# Substitutions in a minibinder against UPF0251 protein H5P30_00490

The target is the bacterial UPF0251 protein H5P30_00490.

Target sequence: MRPSKCRFVEFHPEVRLFKPQGIPAAGLSTIELQADELEALRLVDHEGLHHSQAGQRMGVSRATLGRILERARAKVADALLHGHALAIQRK

Starting binder sequence: MSVKELAKAFKKGPKAFRKAARELSKELKKLGDKDAAFFFLLSADTGVTEAGKKSPELAEKAAKTLAKFYENIQEEIKEKKKKKKS

Predicted structure:
């Protein structure tokens, strides 16, 4: 029997999975943070850079950085509010 | 500091919560898992704040779940150390 070949077939060394204690993995939804989403969160929410500074670091406009942040923040909140696993790409 | 103190710090306000989360993150670094330490602190900085935009009750719910993530991280580190000890 072969499972579906999605993000899960092979744990790449660049991917880390975090999940809450007390929920079986089989019934757990997974939210994936992309590398750009993680970097935006690190620069702005963790390190406190302004959107324009973070955008310059990432090679995107301030407006694009803002959209990435909104997606990323919603993903993290959703995982915490619903007990989903977070798959984080390391870069 | 213990994960129970995270809930107490949440009730004191965002500054106290963030400080408590930083202390717990340092414990994960001492256990040798810098990625988990970063994830935990990022989730506290961002996830609880974003949930709080909806309501204070959801911010508290998010903070309680964050504590469960911390507990799972600790268990994973213990399991890894058992397997790698030879």
């Amino acid at each position: 029997m072969r499972p579906s070949k999605c993000r899960f077939v092979e744990f790449h060394p660049e991917v880390r999975l975090f999940k809450p204690q007390g929920i079986p993995a089989a019934g757990l939804s997974t939210i994936e943070l992309q590398a750009d989403e993680l970097e935006a969160l690190r620069l702005v929410d963790h390190e406190g850079l302004h959107h324009s500074q973070a955008g310059q670091r990432m090679g995107v406009s301030r407006a694009t950085l803002g959209r990435i942040l909104e997606r990323a923040r919603a993903k993290v909140a959703d995982a915490l509010l619903h007990g989903h696993a977070l798959a984080i790409q390391r870069k | 500091m213990s994960v129970k103190e995270l809930a107490k710090a949440f009730k004191k306000g965002p500054k106290a919560f963030r400080k408590a989360a930083r202390e717990l993150s340092k414990e994960l670094k001492k256990l040798g898992d810098k990625d988990a330490a970063f994830f935990f602190l990022l989730s506290a900085d961002t996830g609880v704040t974003e949930a709080g935009k909806k309501s204070p009750e959801l911010a508290e719910k998010a903070a309680k779940t964050l504590a469960k993530f911390y507990e799972n991280i600790q268990e994973e580190i213990k399991e890894k150390k058992k397997k790698k000890k030879s």

All structures and binding outcomes described here are predicted by computation, and none has been measured.

## F39M + E75D

With F39M + E75D, computed binding is essentially unchanged. In binder helix 3, methionine keeps the contacts of F39 with target F18 and I88 and exchanges target L86 for L38, suggesting that a flexible hydrophobic chain can stand in for the ring. In helix 4, D75 forms a hydrogen bond with target Q21, which E75 only grazes. The starting design remains the parent sequence, on which the next candidate is built.

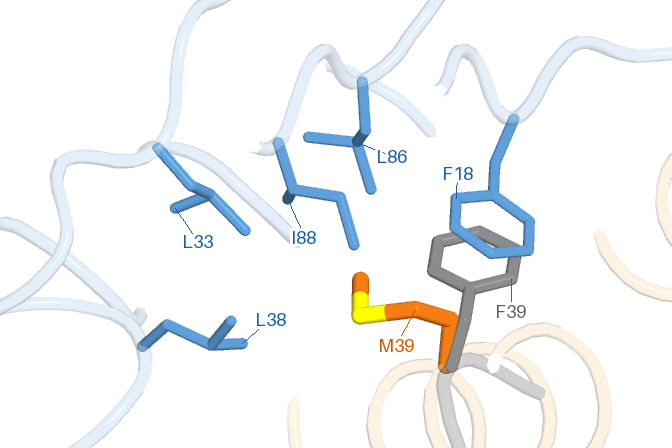
Binder F39M beside target F18, L38, L86 and I88, with the old side chain in gray, the new one in orange and target residues in blue. Here and below, any dashes link polar atoms that lie close in one sampled model; the text follows the consensus of the predictions, so the two can differ.

## F69L + N72K

The predicted effect of F69L + N72K is negative. In binder helix 4, F69 lies against target F18, K19, P20 and L80, whereas the smaller leucine reaches only F18. Binder N72 hydrogen-bonds to target K19 and touches Q21, but lysine finds no stable partner. The hydrogen bonds from binder T65 and K68 to the target backbone also disappear, so this stretch of helix appears less well seated. Neither substitution is kept.

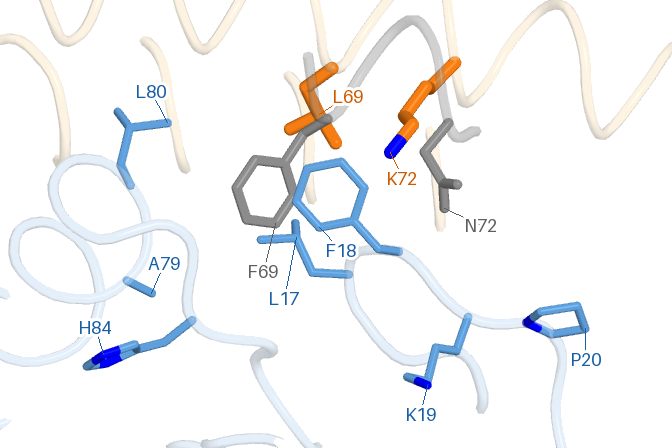
Binder F69L + N72K with target F18, K19, P20 and L80.

## F40W + F69Y

The candidate carrying F40W + F69Y is expected to be a stronger binder. Y69 preserves the contacts of phenylalanine, reaches target L86 and adds a hydrogen bond to the backbone of target H84. In helix 3, W40 brushes target F18, where F40 has no steady contact. A hydroxyl that anchors an already well-placed ring is a plausible explanation, although the tryptophan may also contribute. Both substitutions enter the parent sequence.

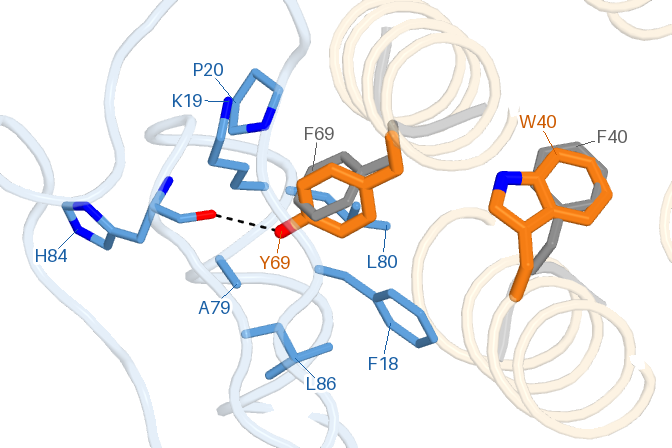
Binder F40W + F69Y among target F18, K19, P20, L80, H84 and L86.

## L66I + N72T

Computed binding goes down with L66I + N72T. Binder residue 66, in helix 4, rests on target L80 as either leucine or isoleucine. T72, however, loses the hydrogen bond to target K19 and retains only a faint contact with Q21. The shorter side chain may not reach its partner, and both new residues are β-branched, which helices generally disfavor. The parent sequence is retained.

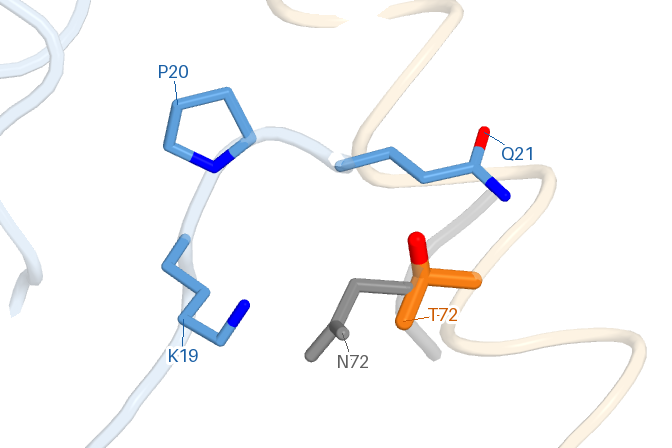
Binder N72T next to target K19, P20 and Q21.

## G47A + N72Q

Together, G47A + N72Q are expected to hurt. G47, in binder helix 3, lightly touches target V76, A77 and L80, while alanine grazes only L80. Q72 keeps the partners of asparagine, including the hydrogen bond to target K19. Elsewhere, binder D35 loses its salt bridge to target R90 and binder A51 leaves target L81, as other contacts form along helix 3. The added methyl group may shift that helix, but the contacts do not settle the cause. The candidate is set aside.

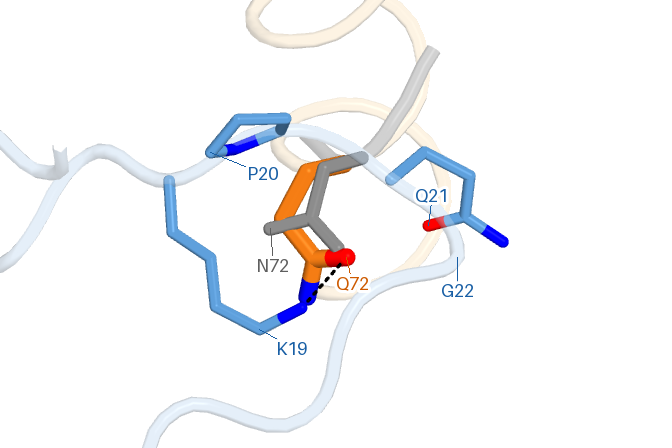
Binder N72Q alongside target K19, P20, Q21 and G22.

## F39S + G47T

F39S + G47T has a strongly negative predicted effect. The candidate cannot be placed reliably on the target, so its contacts are unknown. Serine removes the ring that lies against target F18, L38, I88 and R90 in the parent sequence, and threonine adds bulk where binder G47 approaches target V76, A77 and L80. Lost hydrophobic burial, crowding or both could be responsible. Neither substitution is carried forward.

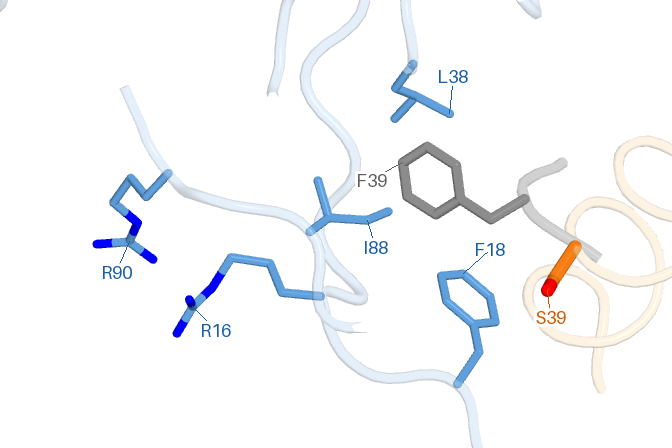
Binder F39S with target R16, F18, L38, I88 and R90.

## F39H + N72S

The modelled interaction gets weaker with F39H + N72S. H39 meets the same target residues as phenylalanine, namely F18, L38, I88 and R90, but brings a more polar ring to a largely hydrophobic patch. S72 still touches target Q21 and hydrogen-bonds to the backbone of target K19, giving up the bond and packing that asparagine has with that lysine. Either the cost of burying histidine or the altered hold on the target loop could explain the decline. The parent sequence stands.

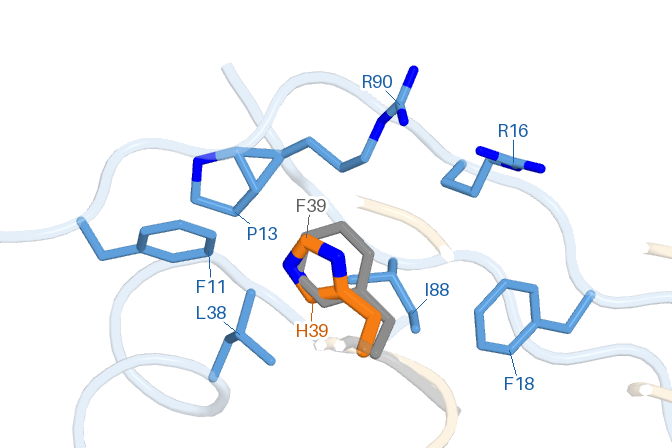
Binder F39H near target F18, L38, I88 and R90.

## S43L + T49R

Computed binding goes up with S43L + T49R, both in binder helix 3. S43 only skims the target, whereas leucine settles against target F18, V76 and L86, probably filling hydrophobic space that serine leaves open. T49 has no steady partner, but arginine forms a salt bridge with target D45. The neighboring binder E50 also gains a salt bridge with target R73, though it comes close to the like-charged target D45. The separate contributions are unknown, and the pair joins the parent sequence.

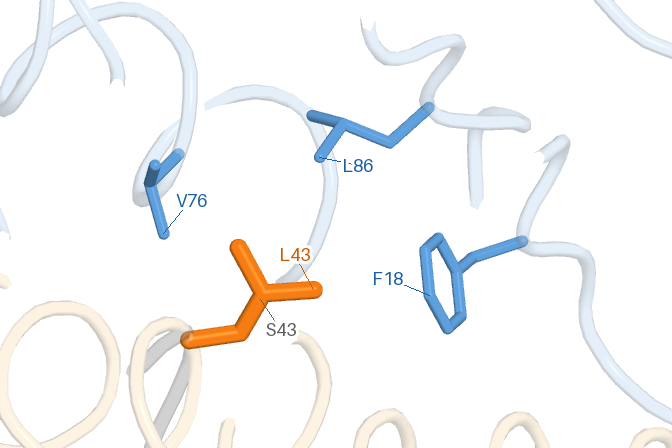
Binder S43L with target F18, V76 and L86.

## N72L + E75Q

With N72L + E75Q, the candidate is expected to be a much weaker binder. L72 still touches target K19, but its side chain cannot hydrogen-bond, and it loses target Q21. Although Q75 gains a hydrogen bond to Q21, binder K68 loses its backbone bond to that residue and binder E71 loses contact with it too. The new bond apparently does not compensate for a looser fit along the target loop. The pair is discarded.

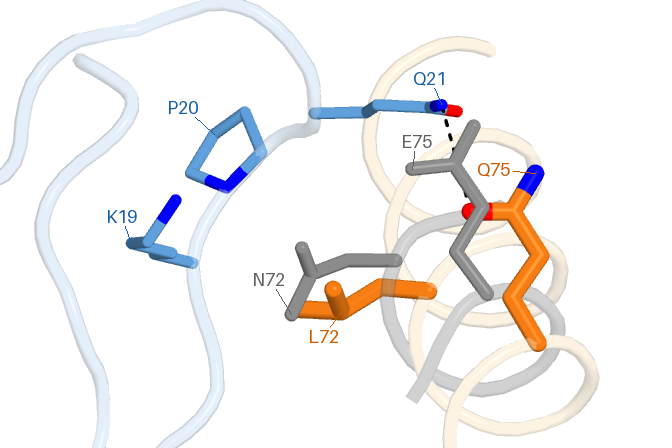
Binder N72L + E75Q beside target K19, P20 and Q21.

## D45E

The binder substitution D45E is expected to help. Aspartate at this helix 3 position already hydrogen-bonds to target H46, and glutamate keeps that bond while also lying against the histidine. Binder E50 is no longer close to target D45, which may ease repulsion, although binder L41 loses contact with target H46. Since the charge is the same, the benefit probably comes from the reach of the extra methylene group. E45 becomes part of the parent sequence.

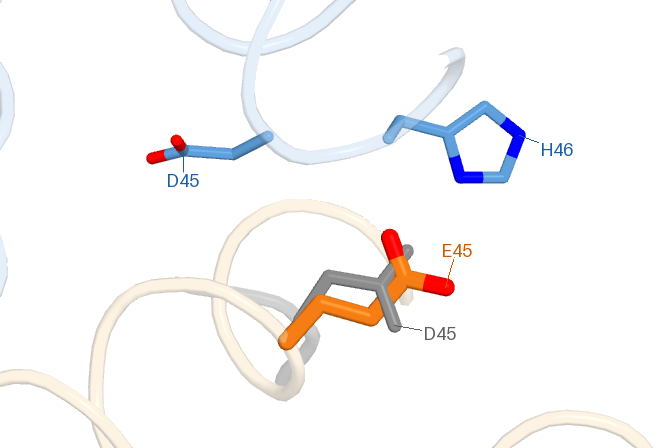
Binder D45E with target D45 and H46.

## F38E

F38E leaves the modelled interaction about as strong as before. In binder helix 3, F38 leans on target R42 and H46, while glutamate makes no lasting contact, even with the arginine. The ring therefore seems to contribute little in this setting, and an acid placed near a basic residue does not necessarily form a salt bridge. The parent sequence keeps F38.

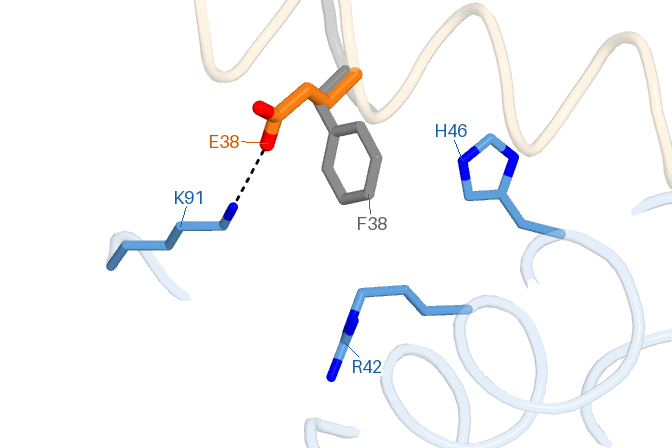
Binder F38E with target R42, H46 and K91.

## T65L

Computed binding drops sharply with T65L. In binder helix 4, threonine both touches target L80 and hydrogen-bonds to its backbone. Leucine contacts target L80 and L81 but cannot supply that bond, and binder D35 and F39 also lose their contacts with target R90. Because L80 lies near the end of a target helix, the threonine hydroxyl may satisfy an exposed backbone group, a role that added hydrophobic surface cannot fill. T65 is retained.

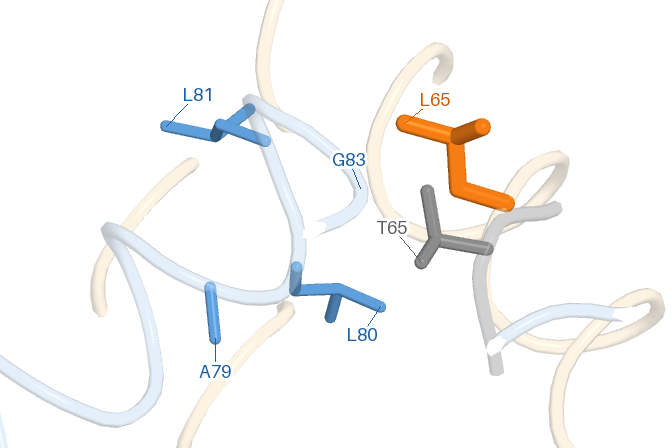
Binder T65L beside target A79, L80, L81 and G83.

## F39I + K80E

The predicted effect of F39I + K80E is positive. I39 holds the hydrophobic contacts with target F18, L38 and I88, while giving up those of the ring with target R16 and R90. In helix 4, K80 has no stable partner, but E80 forms a salt bridge with target R16. Binder E76 also pairs with R16 and binder I73 rests against it, while the bridge from binder D35 to target R90 is lost. Better charge matching around R16 may explain the gain, though neither substitution is tested alone. Both pass into the parent sequence.

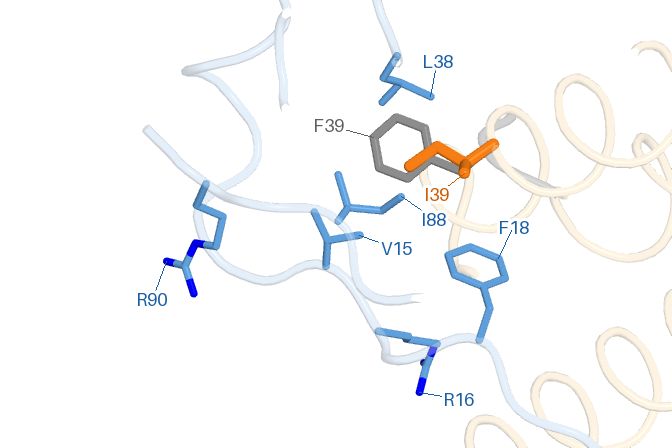
Binder F39I among target R16, F18, L38, I88 and R90.

## E45S + E80N

E45S + E80N weakens the modelled interaction. Serine loses the hydrogen bond and packing that binder E45 has with target H46, and asparagine loses the salt bridge from binder E80 to target R16. Neither shorter, neutral side chain finds another partner, and binder I39 and L42 both lose contact with target L38. This is consistent with a preference for long acidic side chains at one or both positions, and the glutamates stay.

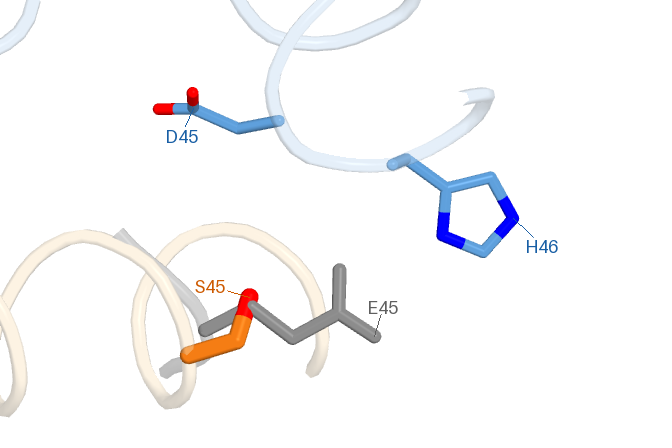
Binder E45S next to target D45 and H46.

## L66F + E75Y

The combination L66F + E75Y is expected to hurt considerably. F66 contacts target L80 as leucine does, and Y75 lies against target Q21 without the hydrogen bond that E75 makes in the parent sequence. These modest differences do not account for so large a decline. The bulkier ring at position 66 might fit poorly, but that is conjecture. The candidate is not carried forward.

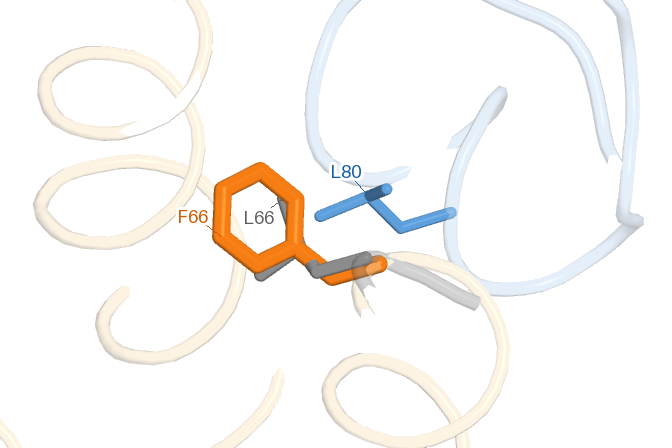
Binder L66F beside target L80.

## N72L

On its own, N72L lowers computed binding. Leucine stays in contact with target K19 and Q21, but the hydrogen bond to K19 is gone. Because the two side chains are similar in shape, the result points to the polar amide as the useful feature. Its placement may matter too, since the earlier candidate containing Q72 keeps a bond to K19 yet is also predicted to be weaker, albeit alongside G47A. The parent sequence keeps N72.

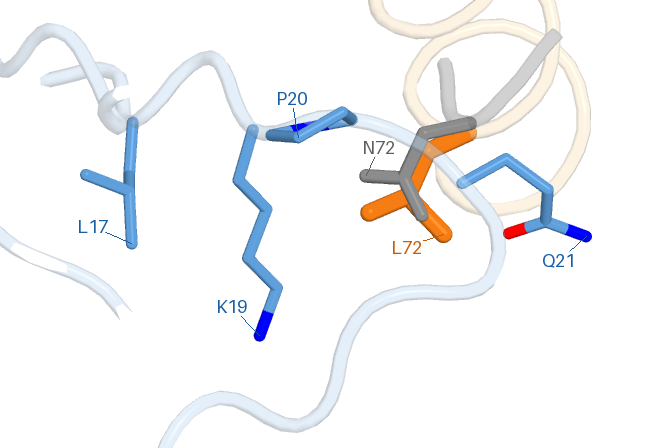
Binder N72L with target L17, K19, P20 and Q21.

## L42I

The predicted effect of L42I is roughly neutral. In binder helix 3, isoleucine keeps the contacts of leucine with target L38, R42 and H46 and adds target L41, while binder L41 regains target H46. The site seems to accept either aliphatic shape, and the additional contacts bring no clear computed benefit. The substitution is not adopted.

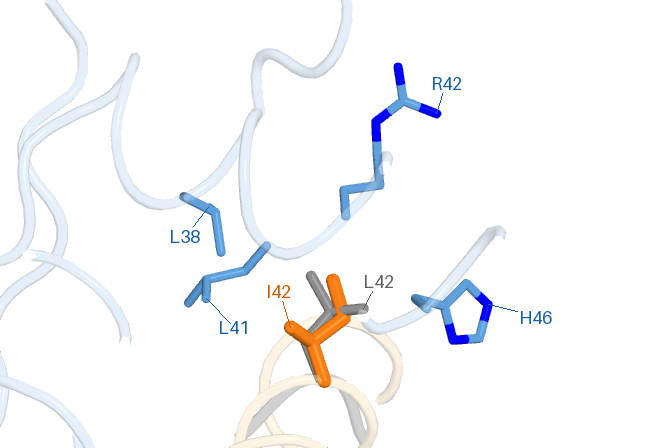
Binder L42I among target L38, L41, R42 and H46.

## F39I + F40W + S43L + D45E + T49R + F69Y + K80E

The best design overall carries these seven substitutions. It is expected to be a much stronger binder than the starting design, and its interface is predicted with confidence.

Final binder sequence: MSVKELAKAFKKGPKAFRKAARELSKELKKLGDKDAAFIWLLLAETGVREAGKKSPELAEKAAKTLAKYYENIQEEIKEEKKKKKS

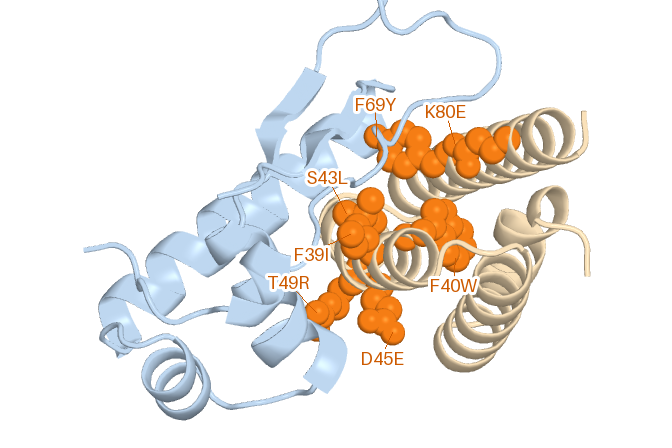
The final complex, with the target in pale blue, the binder in pale orange and side chains that differ from the start as orange spheres.

The predictions favor a binder whose helices 3 and 4 cover the hydrophobic surface formed by target F18, L38, V76, L80, L81, L86 and I88. This calls for nonpolar side chains at binder positions 39, 42, 43 and 66, here isoleucine at 39 and leucine at the others. Position 69 suits an aromatic ring, with tyrosine also able to bond to the backbone of target H84.

Around this surface, the predictions favor specific polar partners. Single substitutions support binder T65 against the backbone of target L80, binder N72 against target K19 and binder E45 against target H46. Evidence from paired substitutions also favors binder R49 opposite target D45, and binder E80 joining D33 and E76 around target R16. Binder position 38 appears more permissive.

The clearest changes to avoid are those that trade the hydrogen bonds of binder T65 or N72 for hydrophobic contact, and every candidate that replaces N72 has weaker computed binding. Polar residues at binder position 39, side chains in place of G47, isoleucine or phenylalanine at 66, leucine at 69 and short neutral residues at 45 and 80 also appear unfavorable, although each is seen only together with another substitution.